# Mutating a nanobody against a Clostridium phosphatase

The target is a low molecular weight protein-tyrosine-phosphatase from Clostridium: MVRVLFVCLGNICRSPMAEFLLKHLAKERGCDDQLIIDSAATSREEIGNPVHSGTVKKLAELHISCAGKRAAHITQCNWESYDYLLGMETSNLNNMTRILREADTKKMRRLLDFTKRPRDIADPWFTGDFEVTYNDIMEGCLAFLDDLEAKGLIQYKRKVQK

The starting binder is a nanobody, numbered sequentially along its chain: QVQLVETGGGLVQAGGSLRLSCAASGNSISKYVMGWYRQAPGKQRELVAAIASDGSTNYADSVQGRFTISRDNAKNAVYLQMNSLTPEDTAVYFCNAERRRRGYSGDILDYWGQGTQVTVSS

Modelled complex:
């Protein structure tokens, strides 16, 4: 069982998008029973708020529901139990290091560090561009799953058509 | 810089109440998200309650309805009223101040107090 926590600033735009996209991809590949996937924030500003409408809209275009998801702070999670703490941007990693104080920083990586072009994922709360953010998150989620599979941490039980 | 000092901890019987105070100095807390955390022996530090600069509040499920966070920006202070205490509430309680760094970085500035011990006897 691989436990993954996606982390962004507010847990309303990027990390919920990553959470539900990865759940969807894992289901398509028949490995969803091998993963625990959640998301949380480094800021307390949005705790309890629903997923941002821009993220809801992007997920709905793929027929993915995020109903019931509310923003949570990383200190409200059992964060020690996760194998991966995946930030959307470098500041998420820096904030986690300070907030958690006792964290093993070896678990902390950016989502796009799993791709061939490591980089930050822009915060659509500021840019307004949920499409660019979605494309980056999808790229990262696909690379992350393939990395887990290549390392033998998960096994694909279905091949995705196309 | 913000310096935070907690007071009001102590020993109390189950069912009792305590009021924690967090006095801030060095800067105004008016733009900070303020919070109370607690850490029991052998456990990780957990968020108990948060109060945003606009006054909106959020609580851990385990304390909802029993604890109340409040702020007084004029006195530069934050409080935690704890009612109906149980032995499970025994912990060191820490005050925290969080503010976002301005701009595009997403960096968070945060400051911690030294903590105050709360012990609830059965």
């Amino acid at each position: 069982m691989v436990r993954v926590l996606f982390v962004c600033l507010g847990n309303i735009c990027r990390s919920p998008m990553a959470e539900f996209l990865l759940k969807h991809l894992a289901k398509e590949r028949g490995c969803d029973d091998q993963l625990i996937i959640d998301s949380a924030a480094t800021s307390r500003e949005e705790i309890g708020n629903p997923v941002h409408s821009g993220t809801v809209k992007k997920l709905a275009e793929l027929h993915i529901s995020c109903a019931g998801k509310r923003a949570a702070h990383i200190t409200q999670c059992n964060w020690e139990s996760y194998d991966y703490l995946l930030g959307m941007e470098t500041s998420n990693l820096n904030n986690m290091t300070r907030i958690l104080r006792e964290a093993d920083t070896k678990k902390m990586r950016r989502l796009l560090d799993f791709t061939k072009r490591p980089r930050d994922i822009a915060d659509p709360w500021f840019t307004g561009d949920f499409e660019v953010t979605y494309n980056d998150i999808m790229e990262g989620c696909l690379a992350f799953l393939d990395d887990l599979e290549a390392k033998g941490l998960i096994q694909y039980k279905r091949k995705v058509q196309k | 810089q913000v310096q935070l000092v907690e007071t009001g901890g102590g020993l109390v019987q189950a069912g009792g109440s305590l009021r924690l105070s967090c006095a801030a100095s060095g800067n105004s807390i008016s733009k900070y998200v303020m919070g109370w955390y607690r850490q029991a022996p052998g456990k990780q530090r957990e968020l108990v309650a948060a109060i945003a600069s606009d006054g909106s509040t959020n609580y851990a499920d385990s304390v909802q309805g029993r604890f109340t966070i409040s702020r007084d920006n004029a006195k530069n202070a934050v409080y935690l009223q704890m009612n109906s205490l149980t032995p499970e509430d025994t912990a060191v309680y820490f005050c925290n101040a969080e503010r976002r760094r301005r701009g595009y970085s997403g960096d968070i500035l945060d400051y911690w107090g030294q903590g105050t011990q709360v012990t609830v006897s059965s």

Every structure and every effect on binding described here comes from computation, with nothing measured at the bench.

## CDR3 and CDR2 contacts

The first trial is I108S, in CDR3, and the predicted verdict is highly detrimental. The binder's I108 rests against target residues L9, T42, S43 and N95, while its backbone hydrogen-bonds to the target's N95 and R98. With serine, no reliable bound arrangement emerges. A small polar side chain probably leaves too much of this site unfilled, so isoleucine stays.

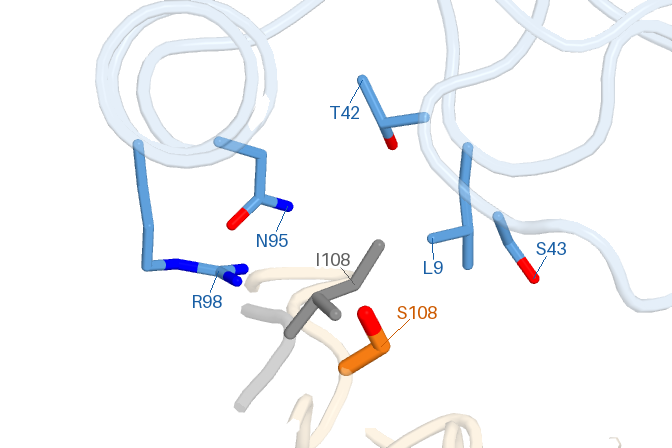
I108S beside target L9, T42, S43, N95 and R98, with the old side chain gray, the new one orange and target residues blue. The close-ups each come from a single predicted structure, whose polar contacts are dashed; the description keeps to bonds found in a majority of the models.

Following N58D, in CDR2, the complex shows severely impaired predicted binding. The binder's N58 lies against target I47, whereas the aspartate variant cannot be placed on the target with confidence. The two side chains are almost the same size, which points to charge: a carboxylate may be unwelcome against a hydrophobic residue that directly follows the target's E45 and E46.

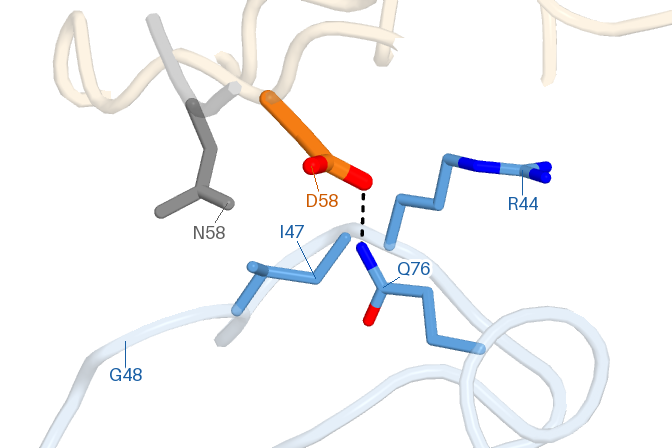
N58D with target R44, I47, G48 and Q76.

In the A52K variant, also in CDR2, the modelled interaction is strengthened. Alanine makes no lasting contact, but lysine reaches target E45 and I47 and hydrogen-bonds to the I47 backbone. In the binder's framework, L47 gains contacts with target H73 and T75, and R45 with target R101, although Y37 loses its hydrogen bond to target T75. A long, positive side chain plausibly suits this acidic loop, but the framework shifts may also contribute. A52K enters the working design.

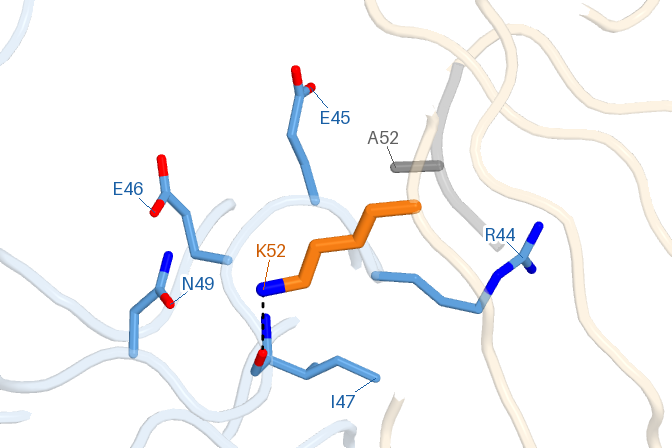
A52K with target R44, E45, E46, I47 and N49.

## The charged residues of CDR3

The E98W variant's predicted grip on the target is far looser than the working design's. The binder's E98 fits against target S43 and R44, hydrogen-bonds to S43 and the R44 backbone, and forms a salt bridge with R44. Tryptophan is bulky and uncharged, and no credible complex is found with it. This trial alone cannot separate crowding from the loss of the acid.

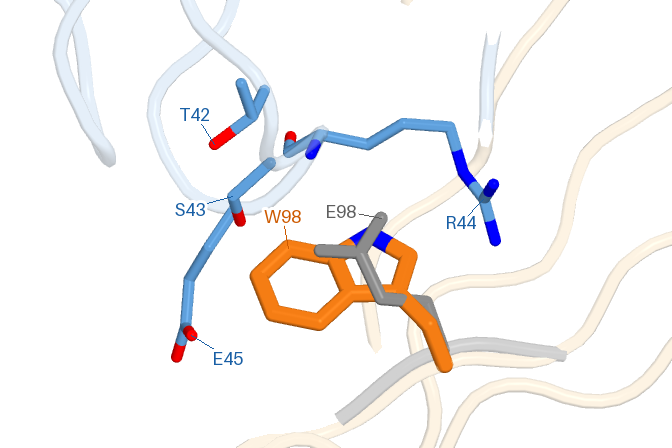
E98W, laid onto the earlier design's pose, with target T42, S43, R44 and E45.

With E98S at the same binder position, computed affinity falls sharply relative to the working design, again without a dependable binding geometry. Serine is too small to crowd anything and can still hydrogen-bond, but it lacks glutamate's reach and charge. Together, the two substitutions suggest that the carboxylate held against target S43 and R44 is what matters. E98 is kept.

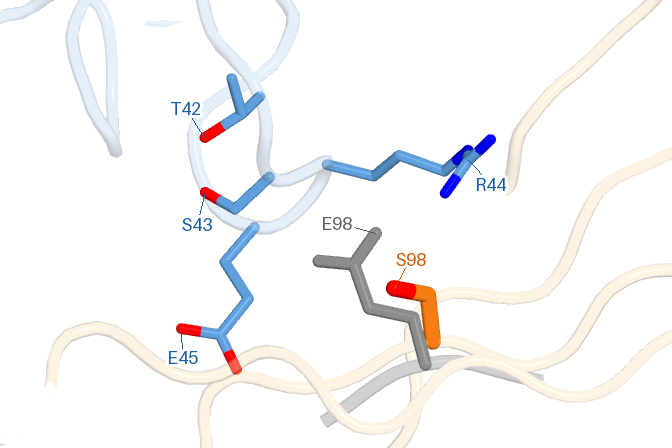
E98S with target T42, S43, R44 and E45.

The binder is next changed by D110T, and the prediction is impaired binding. D110 forms a salt bridge with target R98, while threonine finds no steady partner. The framework contacts gained with A52K also disappear. A few others form, including one between binder R100 and target E45, but they apparently do not make up for the losses. The aspartate stays.

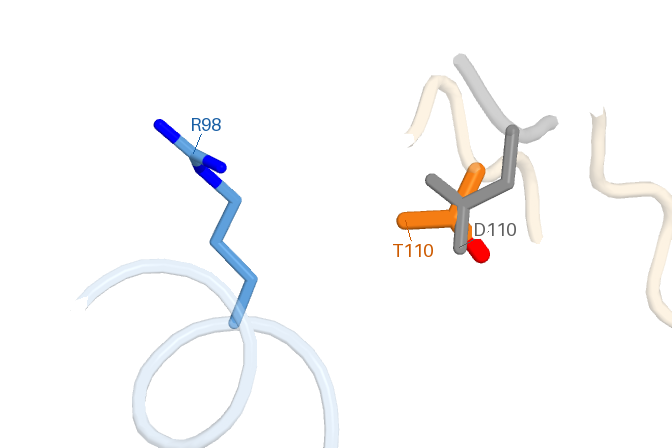
D110T with target R98.

## Around target I47 and N95

Scored together, N58M in CDR2 and S105N in CDR3 come out as detrimental to predicted binding. In the working design, N58 both touches target I47 and hydrogen-bonds to target Q76, and methionine keeps only the I47 contact. The binder's N105 just grazes target E89 and S91, where serine had no stable contact. The framework again lets go of target H73, T75 and R101. Either mutation could be responsible, and neither is retained.

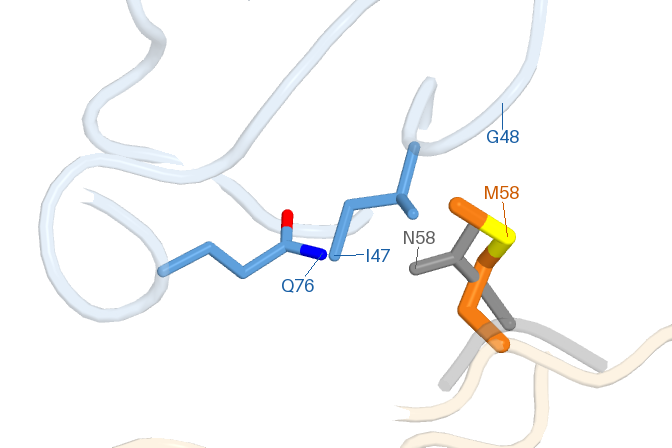
N58M with target I47, G48 and Q76.

Following N58I alone, the complex shows essentially unchanged predicted binding. Isoleucine also keeps the contact with target I47 and gives up the hydrogen bond to Q76, so that bond looks dispensable. The binder's Y37 regains its bond to target T75, while its L47 loses contacts with target R44, H73 and T75. A hydrophobic residue is tolerated here without any clear benefit, and the working design keeps N58.

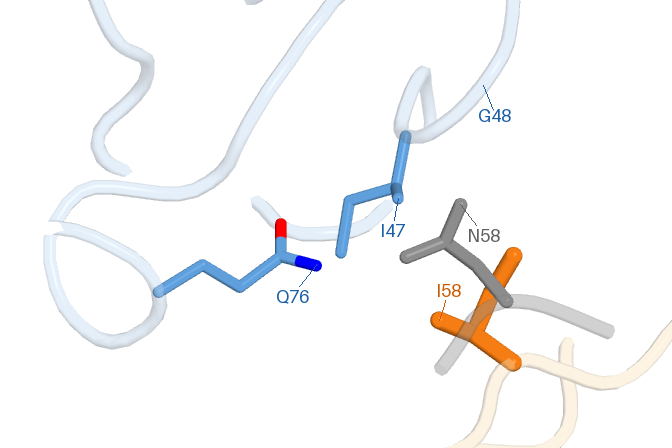
N58I with target I47, G48 and Q76.

In the I108L variant, the interaction is predicted to be stronger. Leucine meets the same target residues as isoleucine: L9, T42, S43 and N95. It also restores the backbone hydrogen bonds to target N95 and R98, which the starting design had but the working design lacks. Leucine branches one carbon farther from the main chain, which may let CDR3 settle more comfortably while filling the same space. I108L is carried forward.

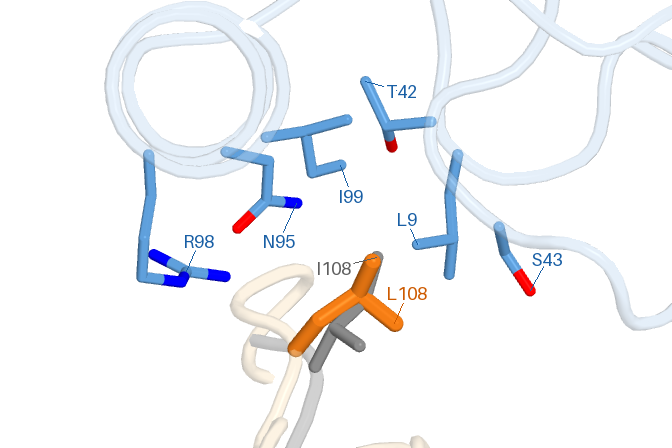
I108L with target L9, T42, S43, N95, R98 and I99.

With N58P in CDR2 and N96P in CDR3, the modelled grip is no tighter or looser than before. P58 still sits against target I47. P96 keeps a backbone hydrogen bond to target R44 but loses asparagine's other contacts with it. Meanwhile, binder K52 trades target E45 for a hydrogen bond to target N49. Neither asparagine side chain seems essential, although opposing effects could be cancelling, and the prolines are not adopted.

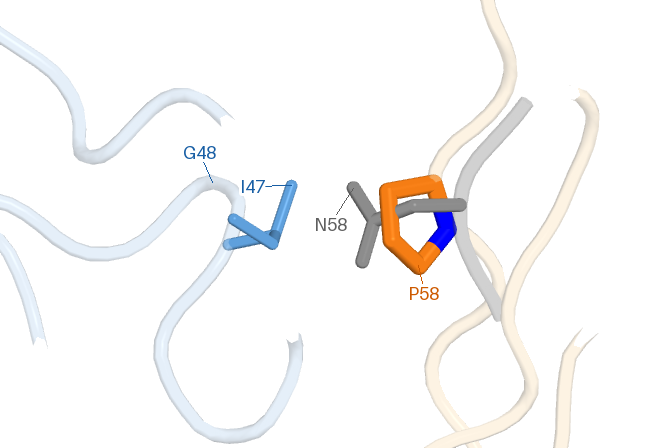
N58P with target I47 and G48.

Pairing G35T in CDR1 with N58Y in CDR2 raises computed affinity above that of the working design. Glycine only brushes target R44, whereas threonine packs against it. Tyrosine covers target G48 as well as I47 and hydrogen-bonds to Q76. The binder's Y37 shifts from target H73 to T75 and its L47 picks up target I47, though its V33 loses a backbone bond to target R44. Both new side chains plausibly fill empty space, but their contributions cannot be separated. Both join the working design.

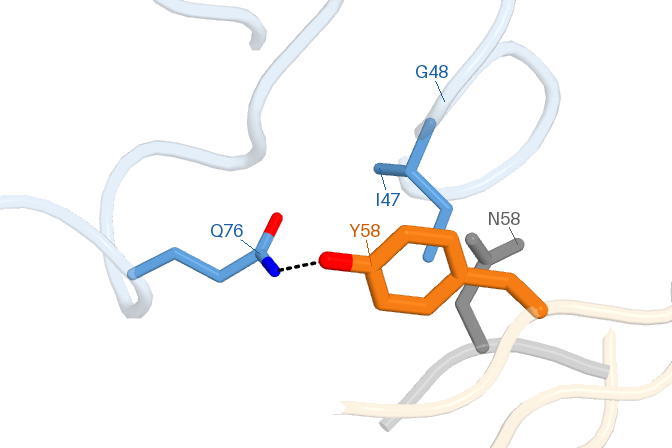
N58Y with target I47, G48 and Q76.

## The acidic loop and the L9 site

The binder is changed by D54N, in CDR2, with no net effect on predicted binding. D54 lies near target E45, a pairing of like charges, and the neutral asparagine makes only glancing contact with that residue. Removing a repulsion sounds useful, but this one is probably weak, perhaps because water screens it. D54 stays.

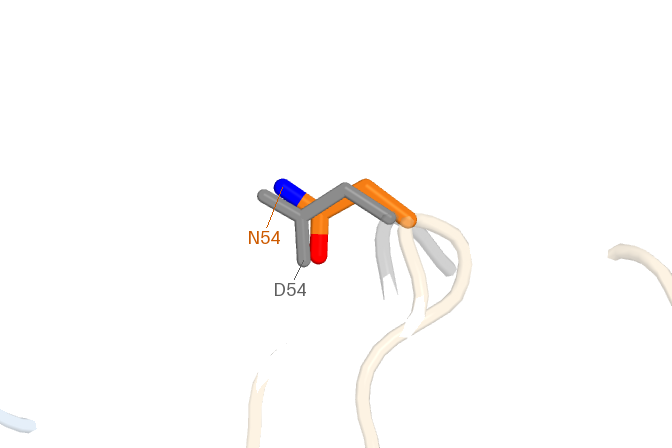
D54N, with no target residue close enough to be drawn.

The combination of K52Y and L108I is scored as highly detrimental to predicted binding. Tyrosine still touches target E45 and bonds to the R44 backbone, but it loses both of lysine's contacts with target I47. The binder's V33 also comes away from target R44 and E45, and its L47 from target I47. I108 retains all of leucine's contacts, so the visible disruption suggests a ring fitting poorly at binder position 52. Still, isoleucine fared worse than leucine earlier and may share the blame. Both mutations are dropped.

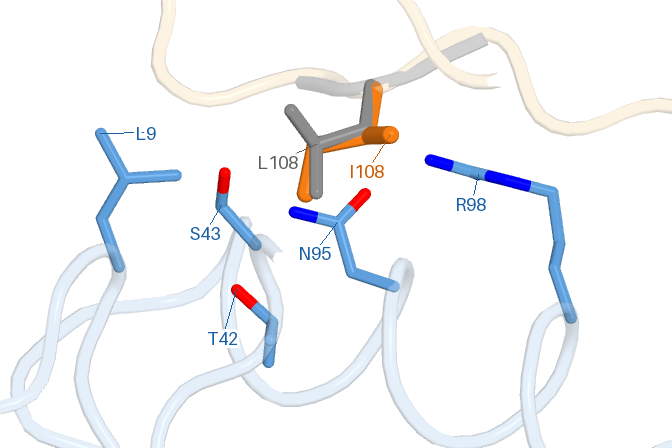
L108I with target L9, T42, S43, N95 and R98.

Following L108Y, the complex shows impaired predicted binding. Tyrosine keeps contact with target N95 and the backbone bond to R98, and it reaches target I99. However, it leaves L9, T42 and S43 and loses the backbone bond to N95. In CDR2, S53 also loses a backbone bond to target E45. The ring seems too large for the site that leucine fills, so L108 remains.

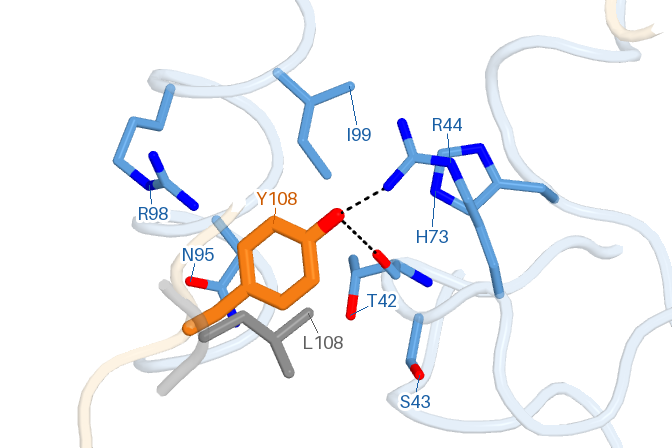
L108Y with target T42, S43, R44, H73, N95, R98 and I99.

In the K52A variant, the modelled interaction is preserved. Alanine scarcely reaches target E45 and gives up lysine's contacts with target I47, which the binder's L47 also stops touching. Since the opposite mutation helped earlier, lysine's value appears to depend on the rest of the binder. Perhaps T35 and Y58 now hold this target loop well enough, but the contacts do not settle the question. With nothing gained, K52 stays.

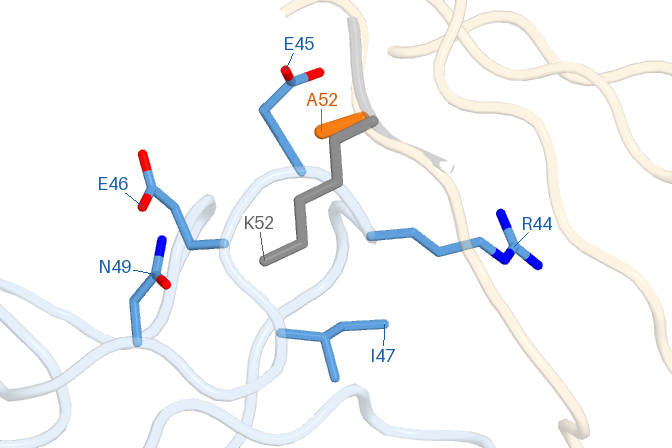
K52A with target R44, E45, E46, I47 and N49.

The predicted grip of the CDR3 variant R100K is about the same as the working design's. The binder's R100 leans on target F126, while the shorter lysine only skims F126 and L9. Arginine's contact with that ring therefore seems to add little. Both residues are positive, so the trial does not test whether the charge matters. R100 is retained.

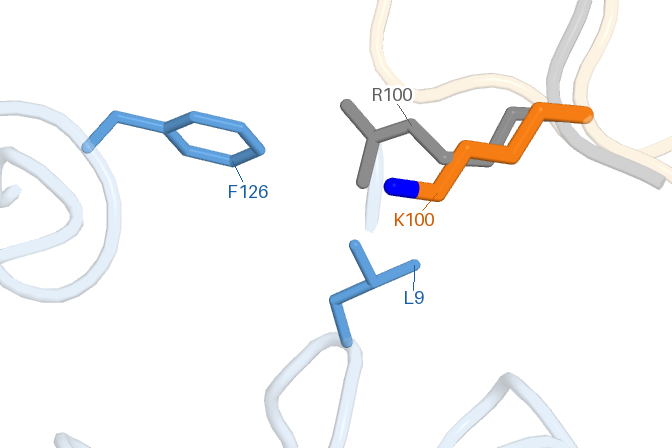
R100K with target L9 and F126.

## What this target wants from a binder

The best design overall carries G35T, A52K, N58Y and I108L. It is predicted to bind far better than the starting nanobody, and its interface is modelled with confidence: QVQLVETGGGLVQAGGSLRLSCAASGNSISKYVMTWYRQAPGKQRELVAAIKSDGSTYYADSVQGRFTISRDNAKNAVYLQMNSLTPEDTAVYFCNAERRRRGYSGDLLDYWGQGTQVTVSS

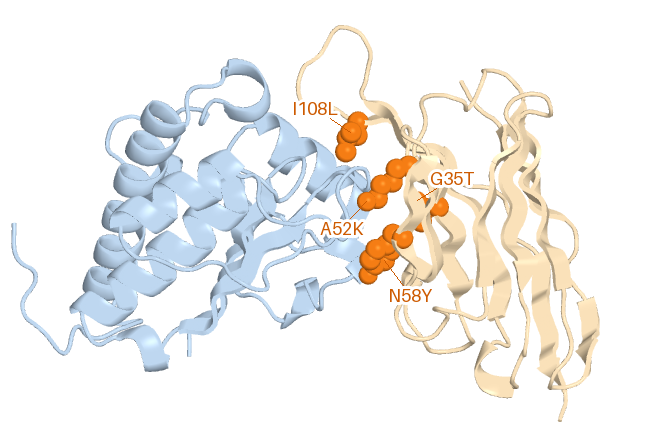
The whole final complex, with the target pale blue, the binder pale orange and the side chains that differ from the start as orange spheres.

The predictions favor a binder built around target R44 and the site lined by target L9, T42, S43 and N95. Binder position 98 does best as a glutamate that engages target S43 and R44. Position 110 favors aspartate, which in the final design forms salt bridges with both target R44 and R98. Position 108 calls for a medium-sized aliphatic side chain, preferably leucine, with its backbone bonded to target N95 and R98.

Along the target loop from R44 to G48, the predictions favor binder T35 and Y58 as a pair, with threonine against R44 and tyrosine across I47 and G48. Lysine suits binder position 52, though alanine does about as well in the final design. Asparagine at binder position 54 and lysine at 100 make little difference.

The changes the predictions disfavor most are replacing the binder's E98, shrinking position 108 to serine, putting an acid at 58, and combining Y52 with I108. Tyrosine at 108, threonine at 110 and the pairing of M58 with N105 carry smaller predicted costs, but are also best avoided.